# Side-chain swaps in a minibinder against sigma-70

The target was the bacterial RNA polymerase subunit sigma-70.

Target sequence: MASGEENLVYEILSGDADAYGLLVKRYQKPIFNLMLRMTSSEQDAVDLTQETFVKAYEKLEKFNPAAPFFPWLYTMGLNLARDFLRRANRSPIDSYESENSFSVEPDQDDRLAEQVDIQQVHEGLQLMPVDYREALLLRFHEGLSINEVAQALGLSPSGAKMRIHRGLSKLRQMLGQQ

Starting binder: DDEHIRFLTVFVEFVIERIAGDDSEHARRIRRDLVPFTERLAAGTQDPELQARAREAIRRLRQ

Co-folded model of the target and the binder:
Amino acid sequence: MASGEENLVYEILSGDADAYGLLVKRYQKPIFNLMLRMTSSEQDAVDLTQETFVKAYEKLEKFNPAAPFFPWLYTMGLNLARDFLRRANRSPIDSYESENSFSVEPDQDDRLAEQVDIQQVHEGLQLMPVDYREALLLRFHEGLSINEVAQALGLSPSGAKMRIHRGLSKLRQMLGQQ
Amino acid sequence: DDEHIRFLTVFVEFVIERIAGDDSEHARRIRRDLVPFTERLAAGTQDPELQARAREAIRRLRQ
Repeated sequence: MASGEENLVYEILSGDADAYGLLVKRYQKPIFNLMLRMTSSEQDAVDLTQETFVKAYEKLEKFNPAAPFFPWLYTMGLNLARDFLRRANRSPIDSYESENSFSVEPDQDDRLAEQVDIQQVHEGLQLMPVDYREALLLRFHEGLSINEVAQALGLSPSGAKMRIHRGLSKLRQMLGQQ
Repeated sequence: DDEHIRFLTVFVEFVIERIAGDDSEHARRIRRDLVPFTERLAAGTQDPELQARAREAIRRLRQ
């Protein structure tokens, strides 16, 4: 997302496809992990990851090089995964329908960090609606800013803040009950 | 890094299929740009199957 990445985009647009290979190497794993979370199928995740990078390559002329590349790529991947699941009649847990069931009073307890098993965190995240789970992962695993999380998920900055806050509270509750 | 080369070779194959029959300047530019890219993929592996896939992709990019 630094100026160096903006230069890679300009190099690709000038015909240097090796520069695109660098973006693929950088972002292949996070996109694959998104697809695996969405589909629970390694083969579908491989295919959707490929489709994401192909579509991004085809659409790169439409991308604003001054904007962060990964949020743009992530949005494209998320939309492809949702379309895939919709065509297969496998709707993911949707944040819109799940917001009422996910409304939980904020919890000030910080014990989550001291007693958490990586497996328990993974299991808790898999039970969350997609927008909440992905907001947490983008913010804390991928290190995106609030504005970048908002962009990647198609949310306002306040909507992204809310997903992160409520997602953390819910995750603490899920992991504290175990 | 044969897993990365395999991923990128499959990426090229997907692009070829997406632009099959497309004679636009955009599609021609993509084909032109991907030829040297794919040649380097073929050169970067010792796996004969992967070399053959990459060389076939190069032939398809050229026509």

Nothing was measured at the bench: every structure and outcome here was computed.

## 1. H26Y

H26Y, in the binder's second helix, underperformed the starting design in silico. H26 had hydrogen-bonded to the backbone of target E58 and rested against E61. The variant could not be placed reliably, so its contacts were unknown. The longer tyrosine may have been unable to reproduce that bond.

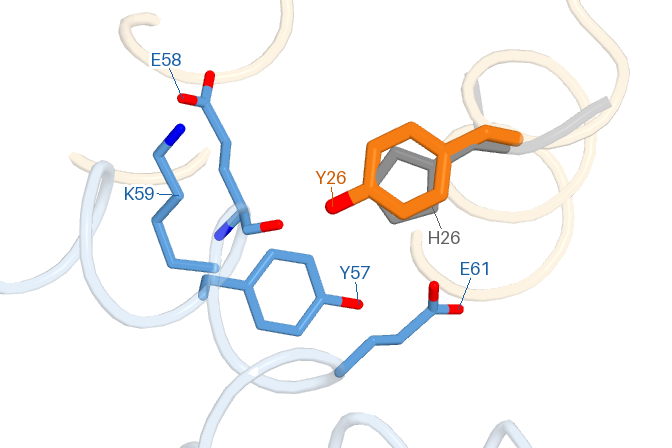
H26Y laid onto the earlier pose, with the old side chain gray, the new one orange, and target Y57, E58, K59 and E61 blue. These views use one predicted model apiece and draw its polar contacts as dashes; the text counts only contacts that most of the models share.

## 2. H4T and F37M

Together, H4T in the first helix and F37M in the second outperformed the start and became the incumbent. H4 had touched target K25, whereas the shorter threonine found no lasting partner. M37 kept phenylalanine's contacts with target A17 and D18, and binder L8 gained one with target G21. Flexible methionine perhaps let the helices settle differently, but neither swap could be credited alone.

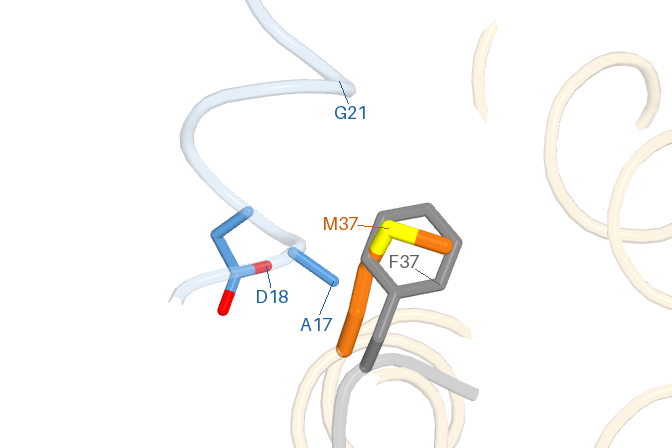
F37M beside target A17, D18 and G21.

## 3. T4F

T4F outperformed the incumbent by a wide margin and was carried forward. Where threonine had made no steady contact, phenylalanine lay against target V24 and K25. The ring probably helped by covering the valine and the nonpolar stretch of the lysine side chain.

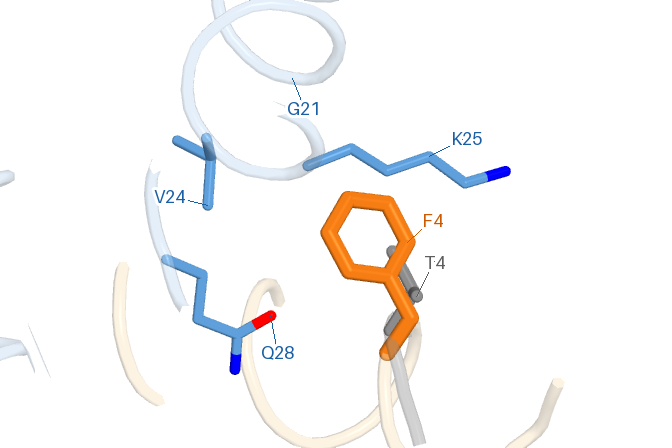
T4F with target G21, V24, K25 and Q28.

## 4. M37D

With M37D, the design underperformed badly. Methionine had sat against target A17 and D18, and the variant gave no trustworthy arrangement of the complex. A likely cause was the exchange of nonpolar contact for a negative charge beside the acidic D18.

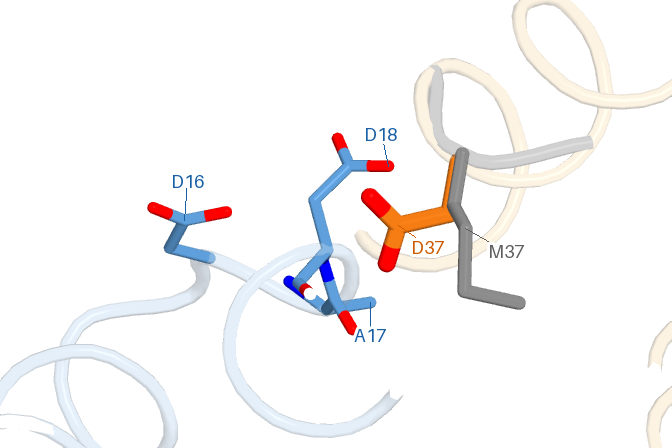
M37D laid onto the earlier pose, near target D16, A17 and D18.

## 5. F4Q and T9I

The first-helix pair F4Q and T9I greatly underperformed the incumbent. Glutamine still touched target K25 but lost the ring's contact with V24, while binder position 9 had no stable partner before or after. Uncovering V24 seemed the likelier cause, although the swaps were not separated.

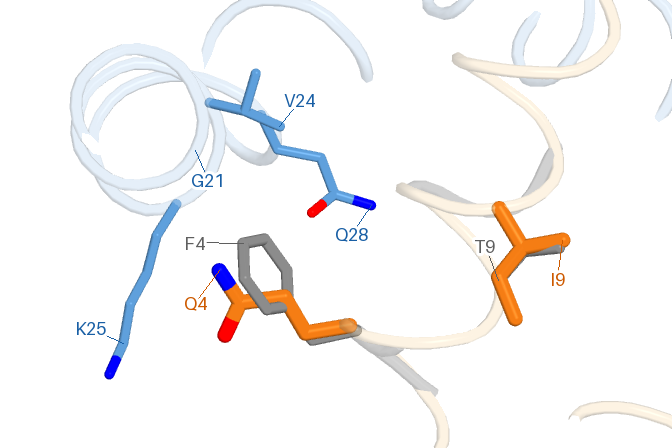
F4Q and T9I, with target G21, V24, K25 and Q28.

## 6. F11A

F11A, midway along the first helix, underperformed severely in silico. The ring had nestled among target Y20, F53, V54 and Y57. Alanine kept only the backbone hydrogen bond to target Q50, presumably leaving this largely aromatic patch unfilled. A new contact between binder R18 and target V54 did not make up for it.

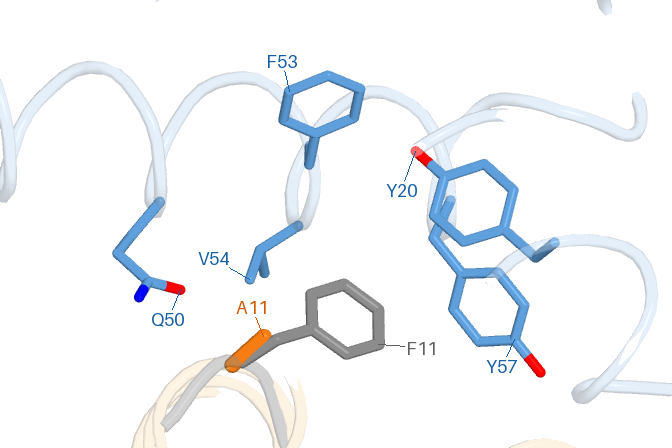
F11A among target Y20, Q50, F53, V54 and Y57.

## 7. V10E

The V10E variant heavily underperformed. Valine had leaned on target Q50 from the first helix, and with glutamate no dependable pose emerged. Target D47 and E51 flank Q50, so repulsion between like charges was a plausible explanation.

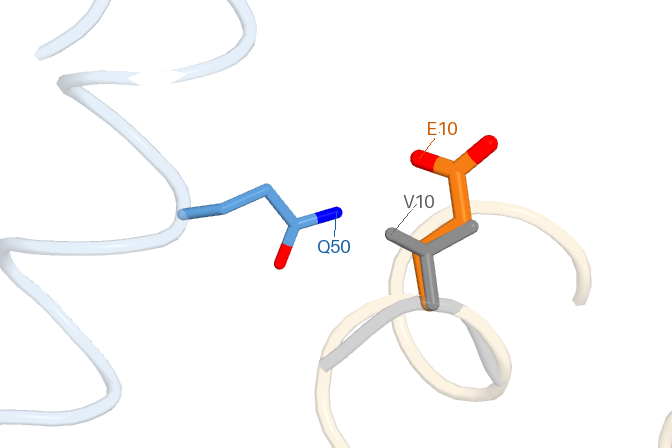
V10E laid onto the earlier pose, beside target Q50.

## 8. V10Q and F11W

Combining V10Q with F11W gave a variant that underperformed by a large margin. Q10 kept valine's contact with target Q50 and added a hydrogen bond to it. W11 still met target Y20, F53, V54 and Y57 but lost the backbone bond to Q50, while binder F4 reached target Q28. The bulkier indole may have shifted the helix, though this pair alone could not assign the loss.

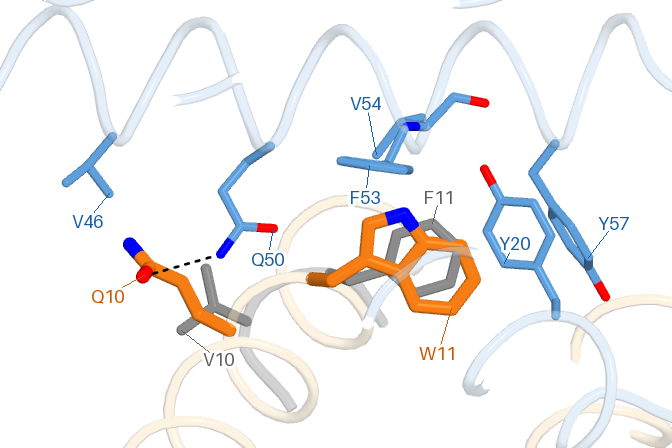
V10Q and F11W with target Y20, Q50, F53, V54 and Y57.

## 9. F14R

F14R, in the first helix, outperformed the incumbent and replaced it. Arginine preserved phenylalanine's contacts with target Q50 and V54 and also reached D47, lying against it, forming a salt bridge and hydrogen-bonding to its backbone. Binder R18 gained a contact with target V54. Arginine appeared to suit the site by offering both a long stem for packing and a positive tip for the acid.

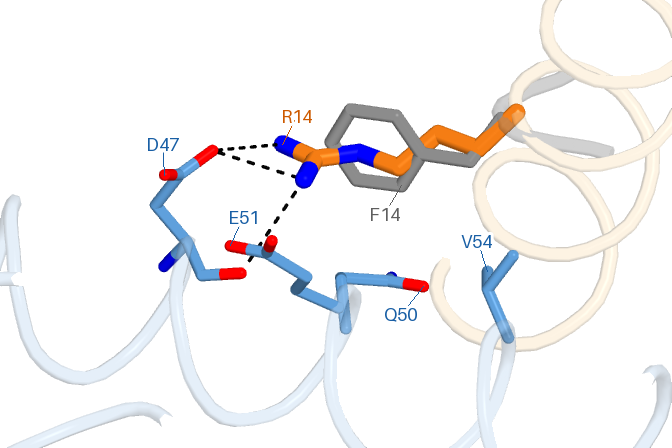
F14R with target D47, Q50, E51 and V54.

## 10. V15I

V15I ran about level with the incumbent and was not kept. Either residue touched target V54 from the first helix, so the extra carbon found no new partner. Binder R14 stopped packing against target D47, at no evident cost.

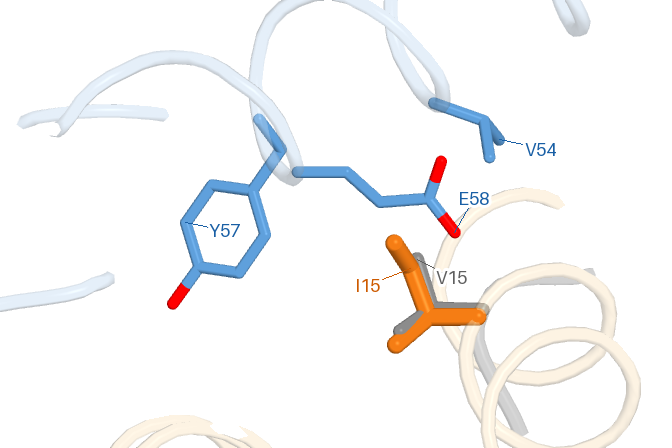
V15I near target V54, Y57 and E58.

## 11. P36N

The second-helix swap P36N made little difference in silico, and proline stayed. Neither residue engaged the target consistently, which fitted a position outside the interface.

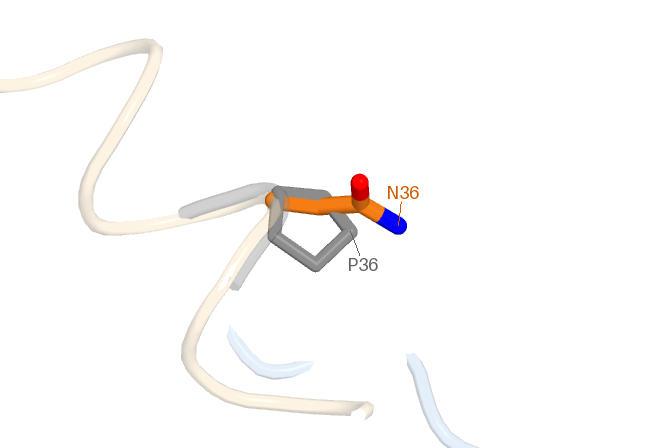
P36N, with no target residue close enough to be drawn.

## 12. M37Y

M37Y underperformed sharply. Tyrosine contacted target A17 and D18, as methionine had. Elsewhere, binder L8 lost target G21, and binder R14 stopped packing against target D47 while gaining a salt bridge to E51. The local contacts did not explain the drop, though a rigid ring with a polar tip may have altered how the binder sat.

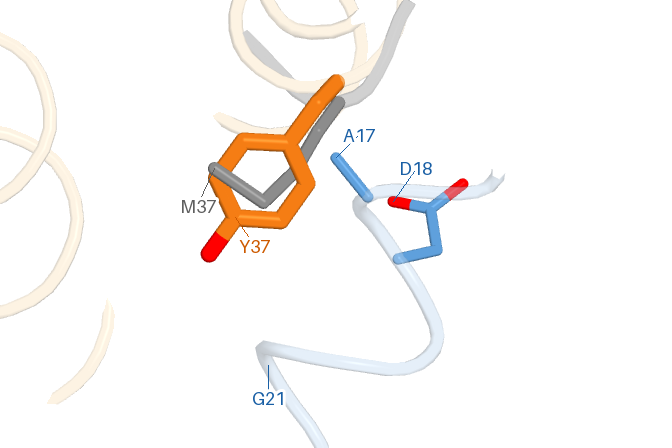
M37Y beside target A17, D18 and G21.

## 13. M37R

The variant carrying M37R underperformed by a long way. Arginine formed a salt bridge with target D18 but gave up methionine's contact with A17. Binder L8 and R14 also lost their packing against target G21 and D47, respectively. Charge pairing apparently could not replace a nonpolar fit over A17.

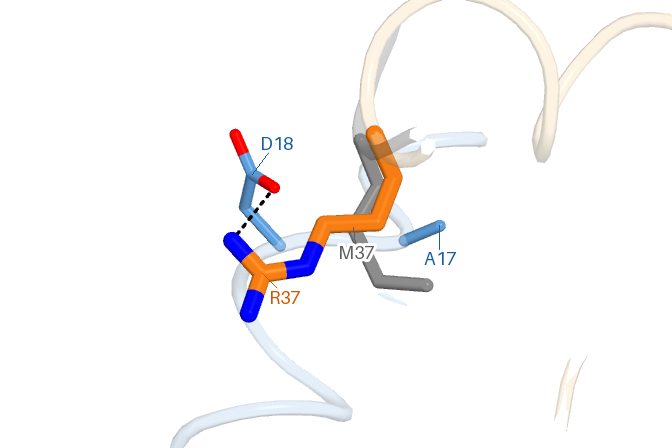
M37R beside target A17 and D18.

## 14. V10Q

On its own, V10Q roughly matched the incumbent and was not adopted. Glutamine kept the contact with target Q50 and added a hydrogen bond. However, binder R14 lost its packing and backbone bond with target D47, and binder R18 lost target V54, so gains and losses may have cancelled. This pointed to F11W as the problem in variant 8, although that design still carried F14.

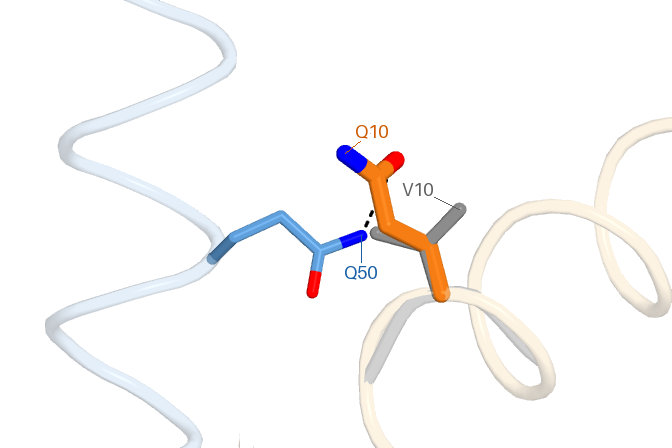
V10Q next to target Q50.

## 15. F4W and F7Y

F4W and F7Y together performed on a par with the incumbent, which stayed. W4 covered target V24 and K25 as phenylalanine had. Y7 retained target V24, Q28 and Q50, including the backbone bond, but lost T49 and F53. Binder L8 came away from target G21 and V24, and binder R14 stopped packing against target D47. The contacts did not explain why these losses cost so little.

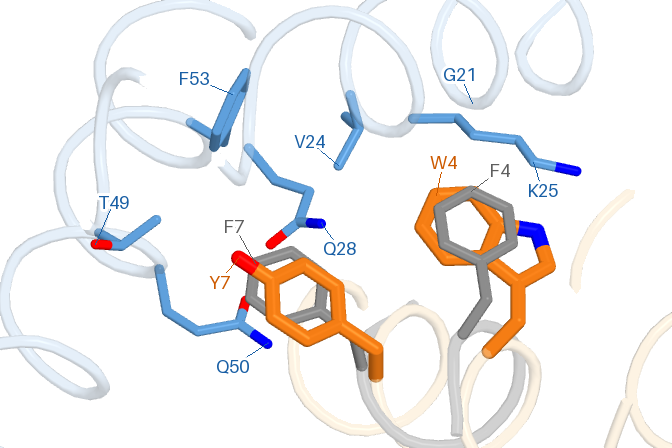
F4W and F7Y with target V24, K25, Q28, T49, Q50 and F53.

## 16. L34K

L34K, in the second helix, drastically underperformed in silico. Leucine had rested against target Y57, and the variant's placement was too uncertain to read contacts from. Lysine probably brought a charge into a spot that favored nonpolar packing against the ring.

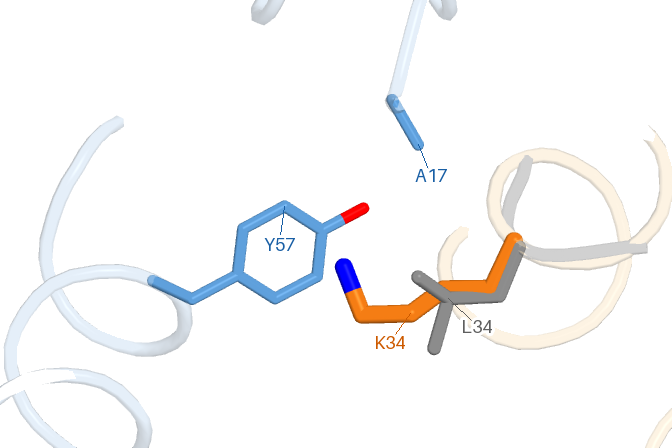
L34K laid onto the earlier pose, near target A17 and Y57.

## 17. D33N

D33N left performance essentially unchanged and was not carried forward. Aspartate and asparagine both touched target G15, in a loop, suggesting that charge mattered little at this second-helix position. Binder R40 lost its packing against target D18 without apparent penalty.

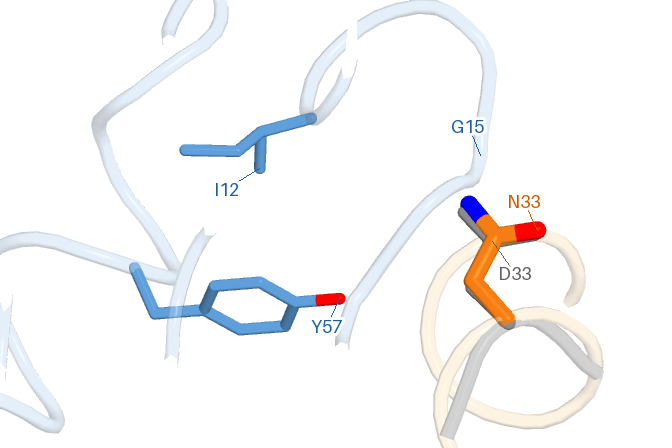
D33N near target I12, G15 and Y57.

## The final design

The best design carried F4 (from H4, by way of threonine), R14 and M37. It far outperformed the start in silico, and its interface was predicted with confidence.

Final binder: DDEFIRFLTVFVERVIERIAGDDSEHARRIRRDLVPMTERLAAGTQDPELQARAREAIRRLRQ

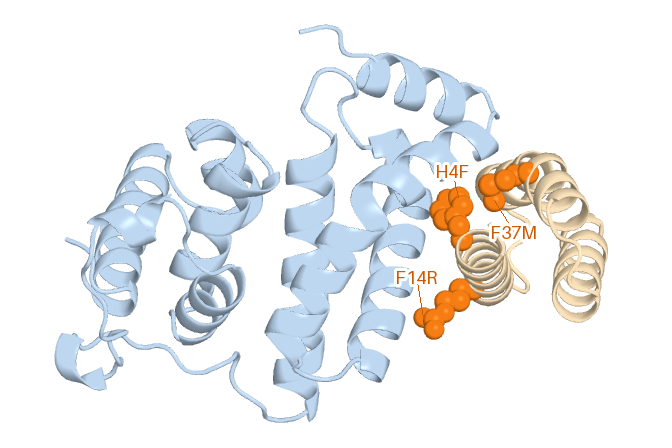
The final complex, with the target pale blue, the binder pale orange and the side chains that differ from the start as orange spheres.

## What this target wants from a binder

The predictions favored an aromatic face on the binder's first helix. F11 filled the patch formed by target Y20, F53, V54 and Y57, F7 spanned target V24 to F53, and F4 covered target V24 and K25. Tryptophan at 4 and tyrosine at 7 were tolerated together. Farther along, the preferred design paired positive charges with the target's acids: binder R14 met D47, and binder R18, never varied, met E58.

On the second helix, the predictions favored nonpolar side chains at 34 and 37, with leucine against target Y57 and methionine over target A17 and D18. Histidine was preferred to tyrosine at 26, where it hydrogen-bonded to target E61 in the final model. Binder positions 10, 15, 33 and 36 each accepted an uncharged replacement without gain.

For predicted binding, the binder changes to avoid were alanine and probably tryptophan at 11, glutamate at 10, lysine at 34, tyrosine or either charge at 37, and a polar residue in place of the ring at 4. An added hydrogen bond or salt bridge was not enough in itself, and the one that accompanied a gain came from a side chain that also preserved the existing packing.